# Side-chain swaps in a minibinder against a Bacillaceae transposase family protein

The target is a transposase family protein from Bacillaceae.

Target sequence: MQHHFIIELLGIKDKHVDLWNIEKDSNKWLIELHTKVKKQKCPLCKERTKRIHSYRKQSIQGPILANTPVKIIVKKRRYLCTHCRHTNDYKWWIPTKDVRIP

Starting binder: GPALEAIALFFLEFLYLLFRYERNKDKKEYEKEFAKLLEKGQREAEKSSGVSPKEFEKFLKELEKVRNSPDEAYKVLEKYAKKFFLPQ

Backbone model:
Amino acid sequence: MQHHFIIELLGIKDKHVDLWNIEKDSNKWLIELHTKVKKQKCPLCKERTKRIHSYRKQSIQGPILANTPVKIIVKKRRYLCTHCRHTNDYKWWIPTKDVRIP
Amino acid sequence: GPALEAIALFFLEFLYLLFRYERNKDKKEYEKEFAKLLEKGQREAEKSSGVSPKEFEKFLKELEKVRNSPDEAYKVLEKYAKKFFLPQ
């Protein structure tokens, strides 16, 4: 999809994020990004997984354009290790660091 | 400055329009809102600061020519966004 240039316009250099949603209300623009799904090594057992456990949101204050603020939300993925589940304990982690805007 | 911010907002409004069209395929809303945004862009061109008025006029003319094609409109937006915002 050709929404890529808006991420660049925001100054986000992280190649692992994509545009998910754009919304506008009377008070703000809301730009929602999410991380791409990629196979991740479990930090404990080193087995690879693509299984998503849940999500965590990172909130970033964007620019103010003609008195309308832009709020950026990055939806990061928590990954679940399918190998470590032998004990009924769910092992999950977030493999990506916080997104930075320069 | 403030003129560049107004132009950035204009691009964001167009991207929002294209995004909504991709989701709902409402051609009547698309055509109506596209026309409104073009008119708004013409008023911004008359205020003329922040970018070359000649280049902004050219942008609006190219955008008008592709008003019935969201994919081509996206390409025009990308082309001019790079010109106005990314050489800096």

All structures and effects described here are computed predictions, and no binding has been measured.

## A to F at position 81

The starting binder is the first template, the best design so far against which a swap is judged. Its A81, in helix 4, touches target F5 and L9. The swap leaves predicted affinity about as it is, and the template stays. F81 also reaches target E8, but binder F85 and L86 lose contacts, which may cancel any gain.

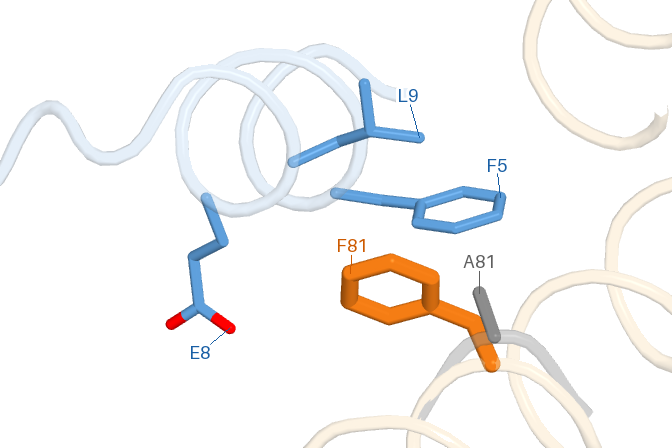
A to F at position 81 beside target F5, E8 and L9, with the old side chain gray, the new one orange and target residues blue. Dashes in these pictures mark polar contacts in a single prediction; the discussion ignores those that don't recur across predictions.

## E to D at position 13, F to M at position 19

In helix 1, binder E13 forms a salt bridge with target K24 and touches W29, while binder F19 lies against target W20 and N21. With both swaps, predicted affinity holds steady, and neither is kept. D13 preserves the charge and both contacts. M19 trades target W20 for L19 and I22, so methionine seems an adequate greasy substitute.

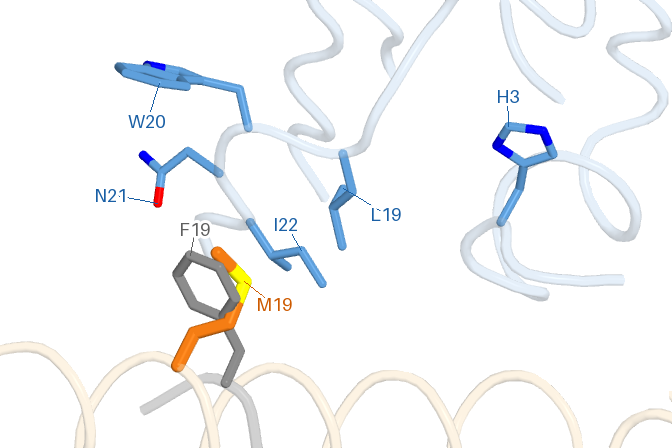
F to M at position 19, with target L19, W20, N21 and I22.

## L to Q at position 12

Binder L12, in helix 1, rests against target W29. With glutamine here, the complex is predicted to form far less readily, and the swap is dropped. No reliable bound arrangement emerges. A polar amide probably suits this hydrophobic patch poorly.

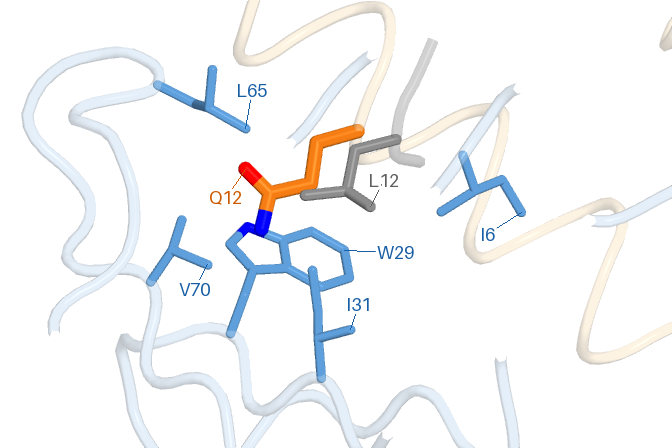
L to Q at position 12, near target I6, W29, I31 and L65.

## A to S at position 8

Binder A8, in helix 1, touches target L65. The serine design matches the template in predicted binding and is not adopted. S8 only grazes that leucine, suggesting that the contact contributes little.

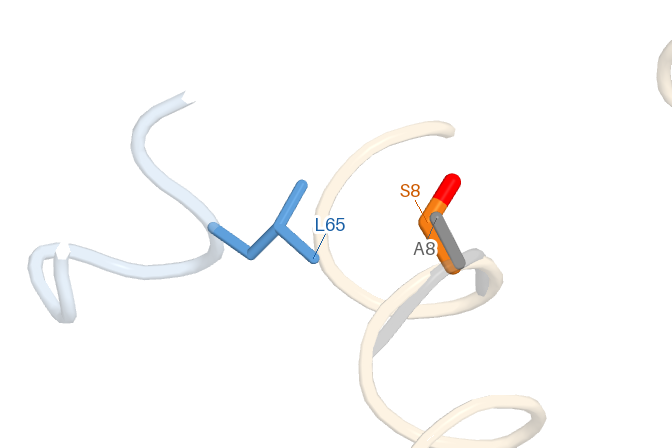
A to S at position 8, beside target L65.

## L to P at position 12, Y to H at position 16

Binder L12 touches target W29, and Y16, a helical turn along, spans target I22, E23, K24 and W29. The pair weakens predicted affinity and is discarded. P12 still meets W29, but H16 misses I22, and other helix 1 contacts disappear. Proline may distort the helix, though the two effects cannot be separated.

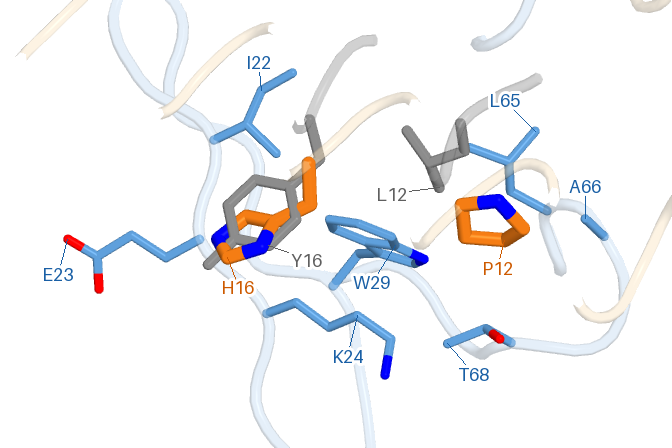
L to P at position 12 and Y to H at position 16, with target I22, E23, K24 and W29.

## L to I at position 86

Binder L86, at the end of helix 4, touches target E8 and L9. With isoleucine, computed affinity is essentially unchanged, and the template stands. I86 makes no lasting contact with the target, so this edge of the interface appears dispensable.

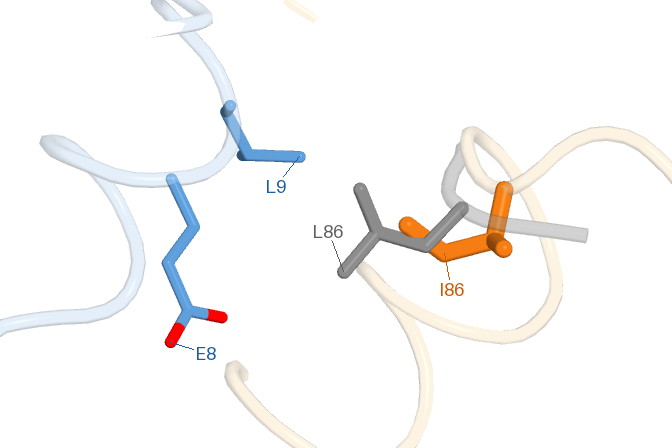
L to I at position 86, near target E8 and L9.

## Y to I at position 16

Binder Y16 covers target I22, E23, K24 and W29. With isoleucine in its place, the complex is expected to form less readily, so tyrosine stays. I16 touches the same residues, and contacts alone do not explain the loss. Its branched shape may fit less well than a flat ring.

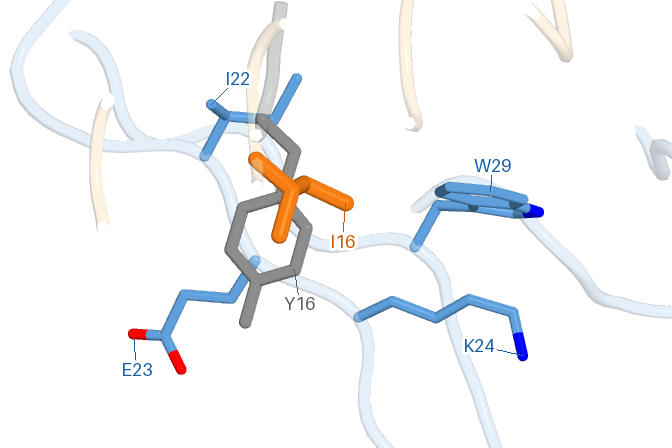
Y to I at position 16, against target I22, E23, K24 and W29.

## L to T at position 15

Binder L15, in helix 1, leans on target F5 and I6. The threonine design is predicted to outbind the template and replaces it. T15 meets target H3 and I22 instead, and binder L12 gains target I6. The smaller side chain may let the helix settle more snugly.

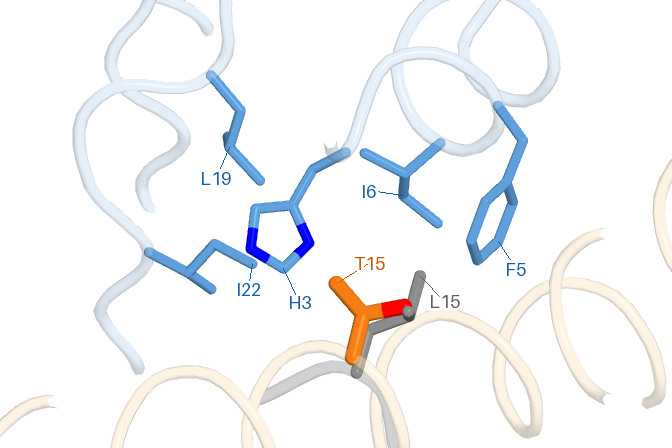
L to T at position 15, among target H3, F5, I6 and I22.

## E to I at position 13

In the new template, binder E13 touches target W29 but lacks the earlier salt bridge. Isoleucine weakens predicted affinity and is not kept. I13 retains W29, while binder L12 shifts from target I6 to I22 and binder R23 loses its hydrogen bond to the backbone of target W20. An acid, whether E or D, may simply be better suited to a site near target K24.

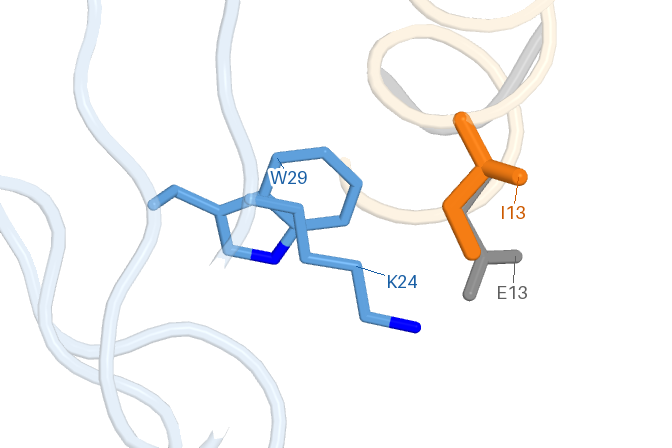
E to I at position 13, beside target K24 and W29.

## L to V at position 12

Binder L12 now touches target I6 and W29. With valine, predicted affinity holds level, and the template is retained. V12 keeps W29 but falls short of I6. A smaller aliphatic group apparently suffices.

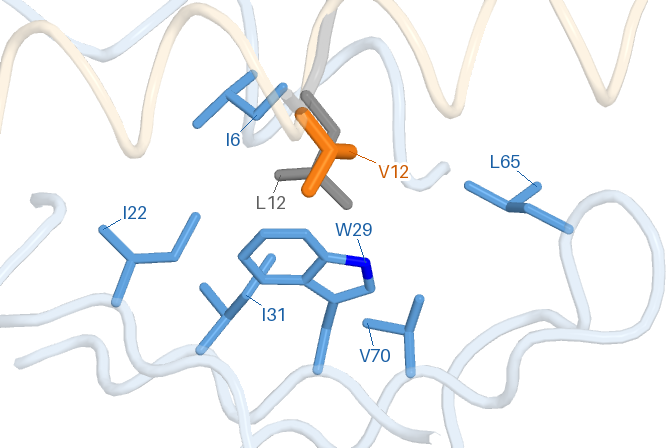
L to V at position 12, with target I6, I22, W29 and I31.

## L to K at position 12, F to W at position 85

Binder L12 sits against target I6 and W29, and binder F85, in helix 4, against target L9. With both swaps, the complex is predicted to form far less readily, and both are dropped. The binder finds no convincing placement. Burying a charge at position 12 is the likely problem, given the glutamine result, but W85 may contribute.

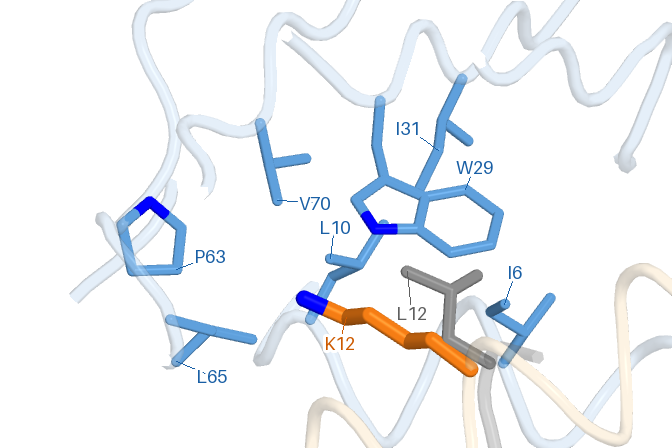
L to K at position 12, amid target I6, L10, W29, I31 and L65.

## Y to A at position 16, E to G at position 78

Binder Y16 contacts target I22, K24 and W29, while binder E78, in helix 4, touches target F5. The doubly trimmed design is about equal to the template in predicted binding and is not carried forward. A16 keeps I22 and W29, G78 scarcely reaches F5, and binder L12 gains target I22. The tyrosine ring is thus not essential in this pairing, though one swap could be offsetting the other.

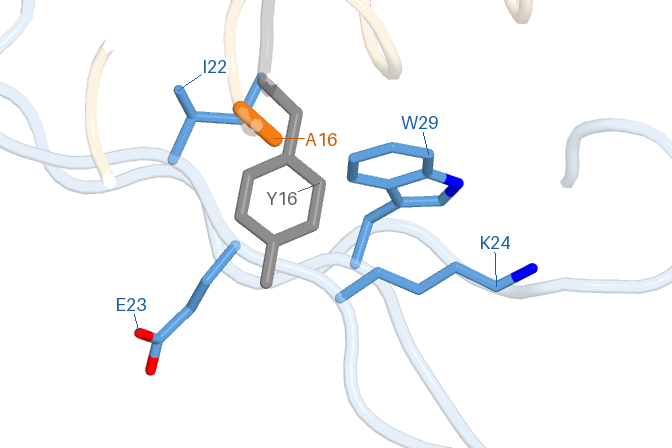
Y to A at position 16, facing target I22, E23, K24 and W29.

## E to W at position 78

Binder E78 lies against target F5. Tryptophan here lowers predicted affinity, so glutamate remains. W78 keeps F5 and adds target E8, which does not account for the decline. The bulky ring may be awkward to accommodate.

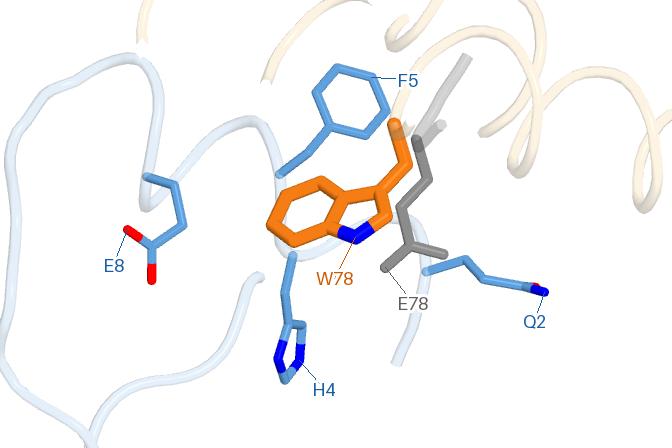
E to W at position 78, near target Q2, H4, F5 and E8.

## L to M at position 12

Binder L12 touches target I6 and W29. With methionine, modelled affinity stays about the same, as does the template. M12 extends to target I22 and I31 as well. The flexible nonpolar chain seems to fit, but its longer reach brings no clear benefit.

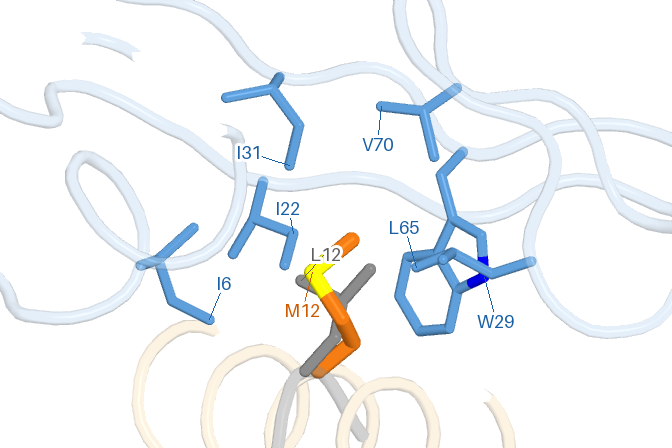
L to M at position 12, among target I6, I22, W29 and I31.

## E to Y at position 5, E to D at position 78

Binder E5, early in helix 1, touches target L65, and binder E78 touches target F5. With these swaps, the complex is expected to form less readily, and neither is kept. Y5 has no stable partner on the target, while D78 still meets F5. The lost contact or aspartate's weaker preference for helices could be responsible.

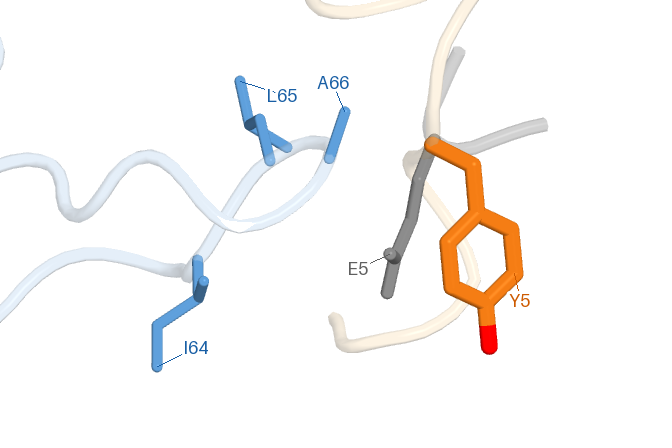
E to Y at position 5, near target I64, L65 and A66.

## L to M at position 4, P to N at position 87

Neither binder L4, in helix 1, nor P87, in the terminal loop, makes sustained contact with the target. The design with both swaps surpasses the template in predicted binding and becomes the new one. M4 and N87 also stay off the target, although binder Y74 gains a hydrogen bond to target H3. The benefit is presumably indirect and cannot be assigned to either swap.

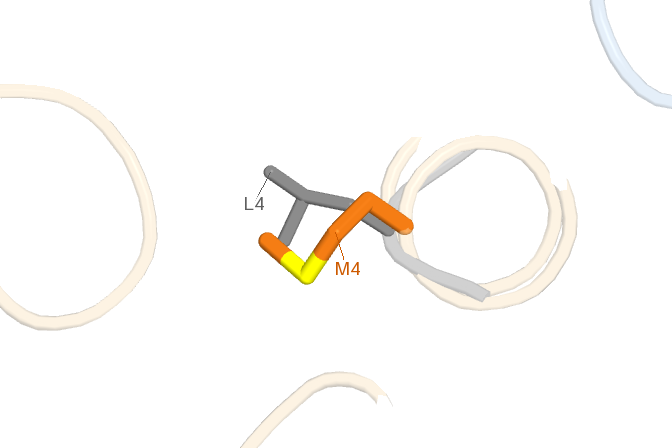
L to M at position 4, with no target residue close enough to be drawn.

## L to F at position 12, F to M at position 19

Binder L12 touches target I6 and W29, and binder F19 lies along target L19, W20, N21 and I22. The pair sharply weakens predicted affinity and is discarded. F12 additionally reaches target L9, L10, I22, I31 and L65, while M19 gives up W20. Binder R23 and Y74 lose their hydrogen bonds to target W20 and H3. Since M19 is tolerated in an earlier design, the likelier cause is a rigid ring at position 12 displacing the binder.

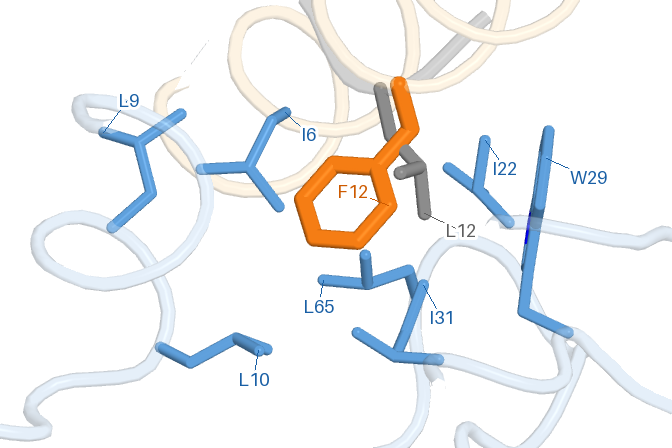
L to F at position 12, surrounded by target I6, L9, L10, I22, W29, I31 and L65.

## Y to S at position 16

Binder Y16 rests on target I22, K24 and W29. With serine, predicted affinity falls, and the template stays. S16 hydrogen-bonds to the backbone of I22 and keeps W29, but loses K24, while binder A8 and L9 lose target L65. A hydroxyl may be a poor trade for nonpolar cover, although alanine's tolerance alongside G78 shows that size alone does not decide.

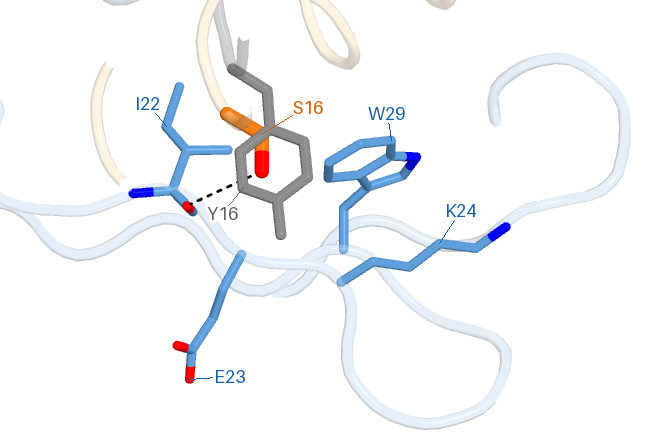
Y to S at position 16, with target I22, E23, K24 and W29.

## The final design and what the target favors

The best design carries L to T at position 15, L to M at position 4 and P to N at position 87. It is predicted to bind far better than the starting binder, with a confidently modelled interface.

Final binder: GPAMEAIALFFLEFTYLLFRYERNKDKKEYEKEFAKLLEKGQREAEKSSGVSPKEFEKFLKELEKVRNSPDEAYKVLEKYAKKFFLNQ

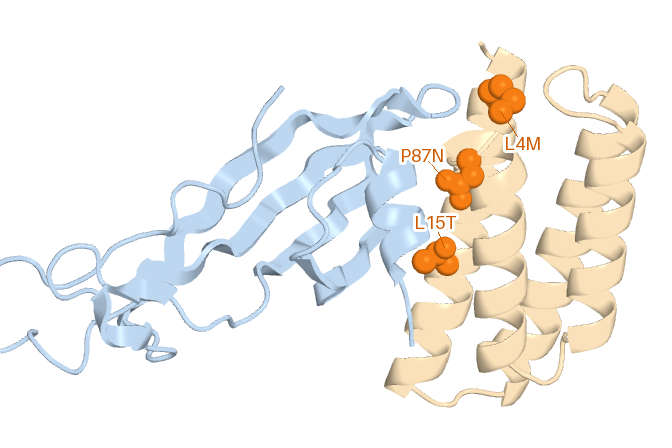
The final complex, with the target pale blue, the binder pale orange and side chains that differ from the start as orange spheres.

The predictions favor a binder whose helix 1 covers the hydrophobic surface around target I6, I22 and W29. Binder position 12 appears the most demanding and wants an aliphatic side chain such as L, V or M. Glutamine there is strongly disfavored, as are lysine and phenylalanine in the pairs tried, and proline is also best avoided. Position 15 prefers threonine to leucine, position 13 an acid to isoleucine, and position 16 tyrosine to isoleucine or serine. Position 19 accepts F or M against the target strand spanning residues 19 to 22.

Helix 4 covers target F5 through binder Y74, L77, E78 and A81. Extra bulk brings no predicted gain at position 81 and a loss at 78, while positions 8 and 86 tolerate conservative swaps. The hydrogen bonds from binder R23 to the backbone of target W20 and from binder Y74 to target H3 look worth preserving, though neither residue is varied. Overall, the predictions favor side chains that fit the surface over those that merely touch more of it.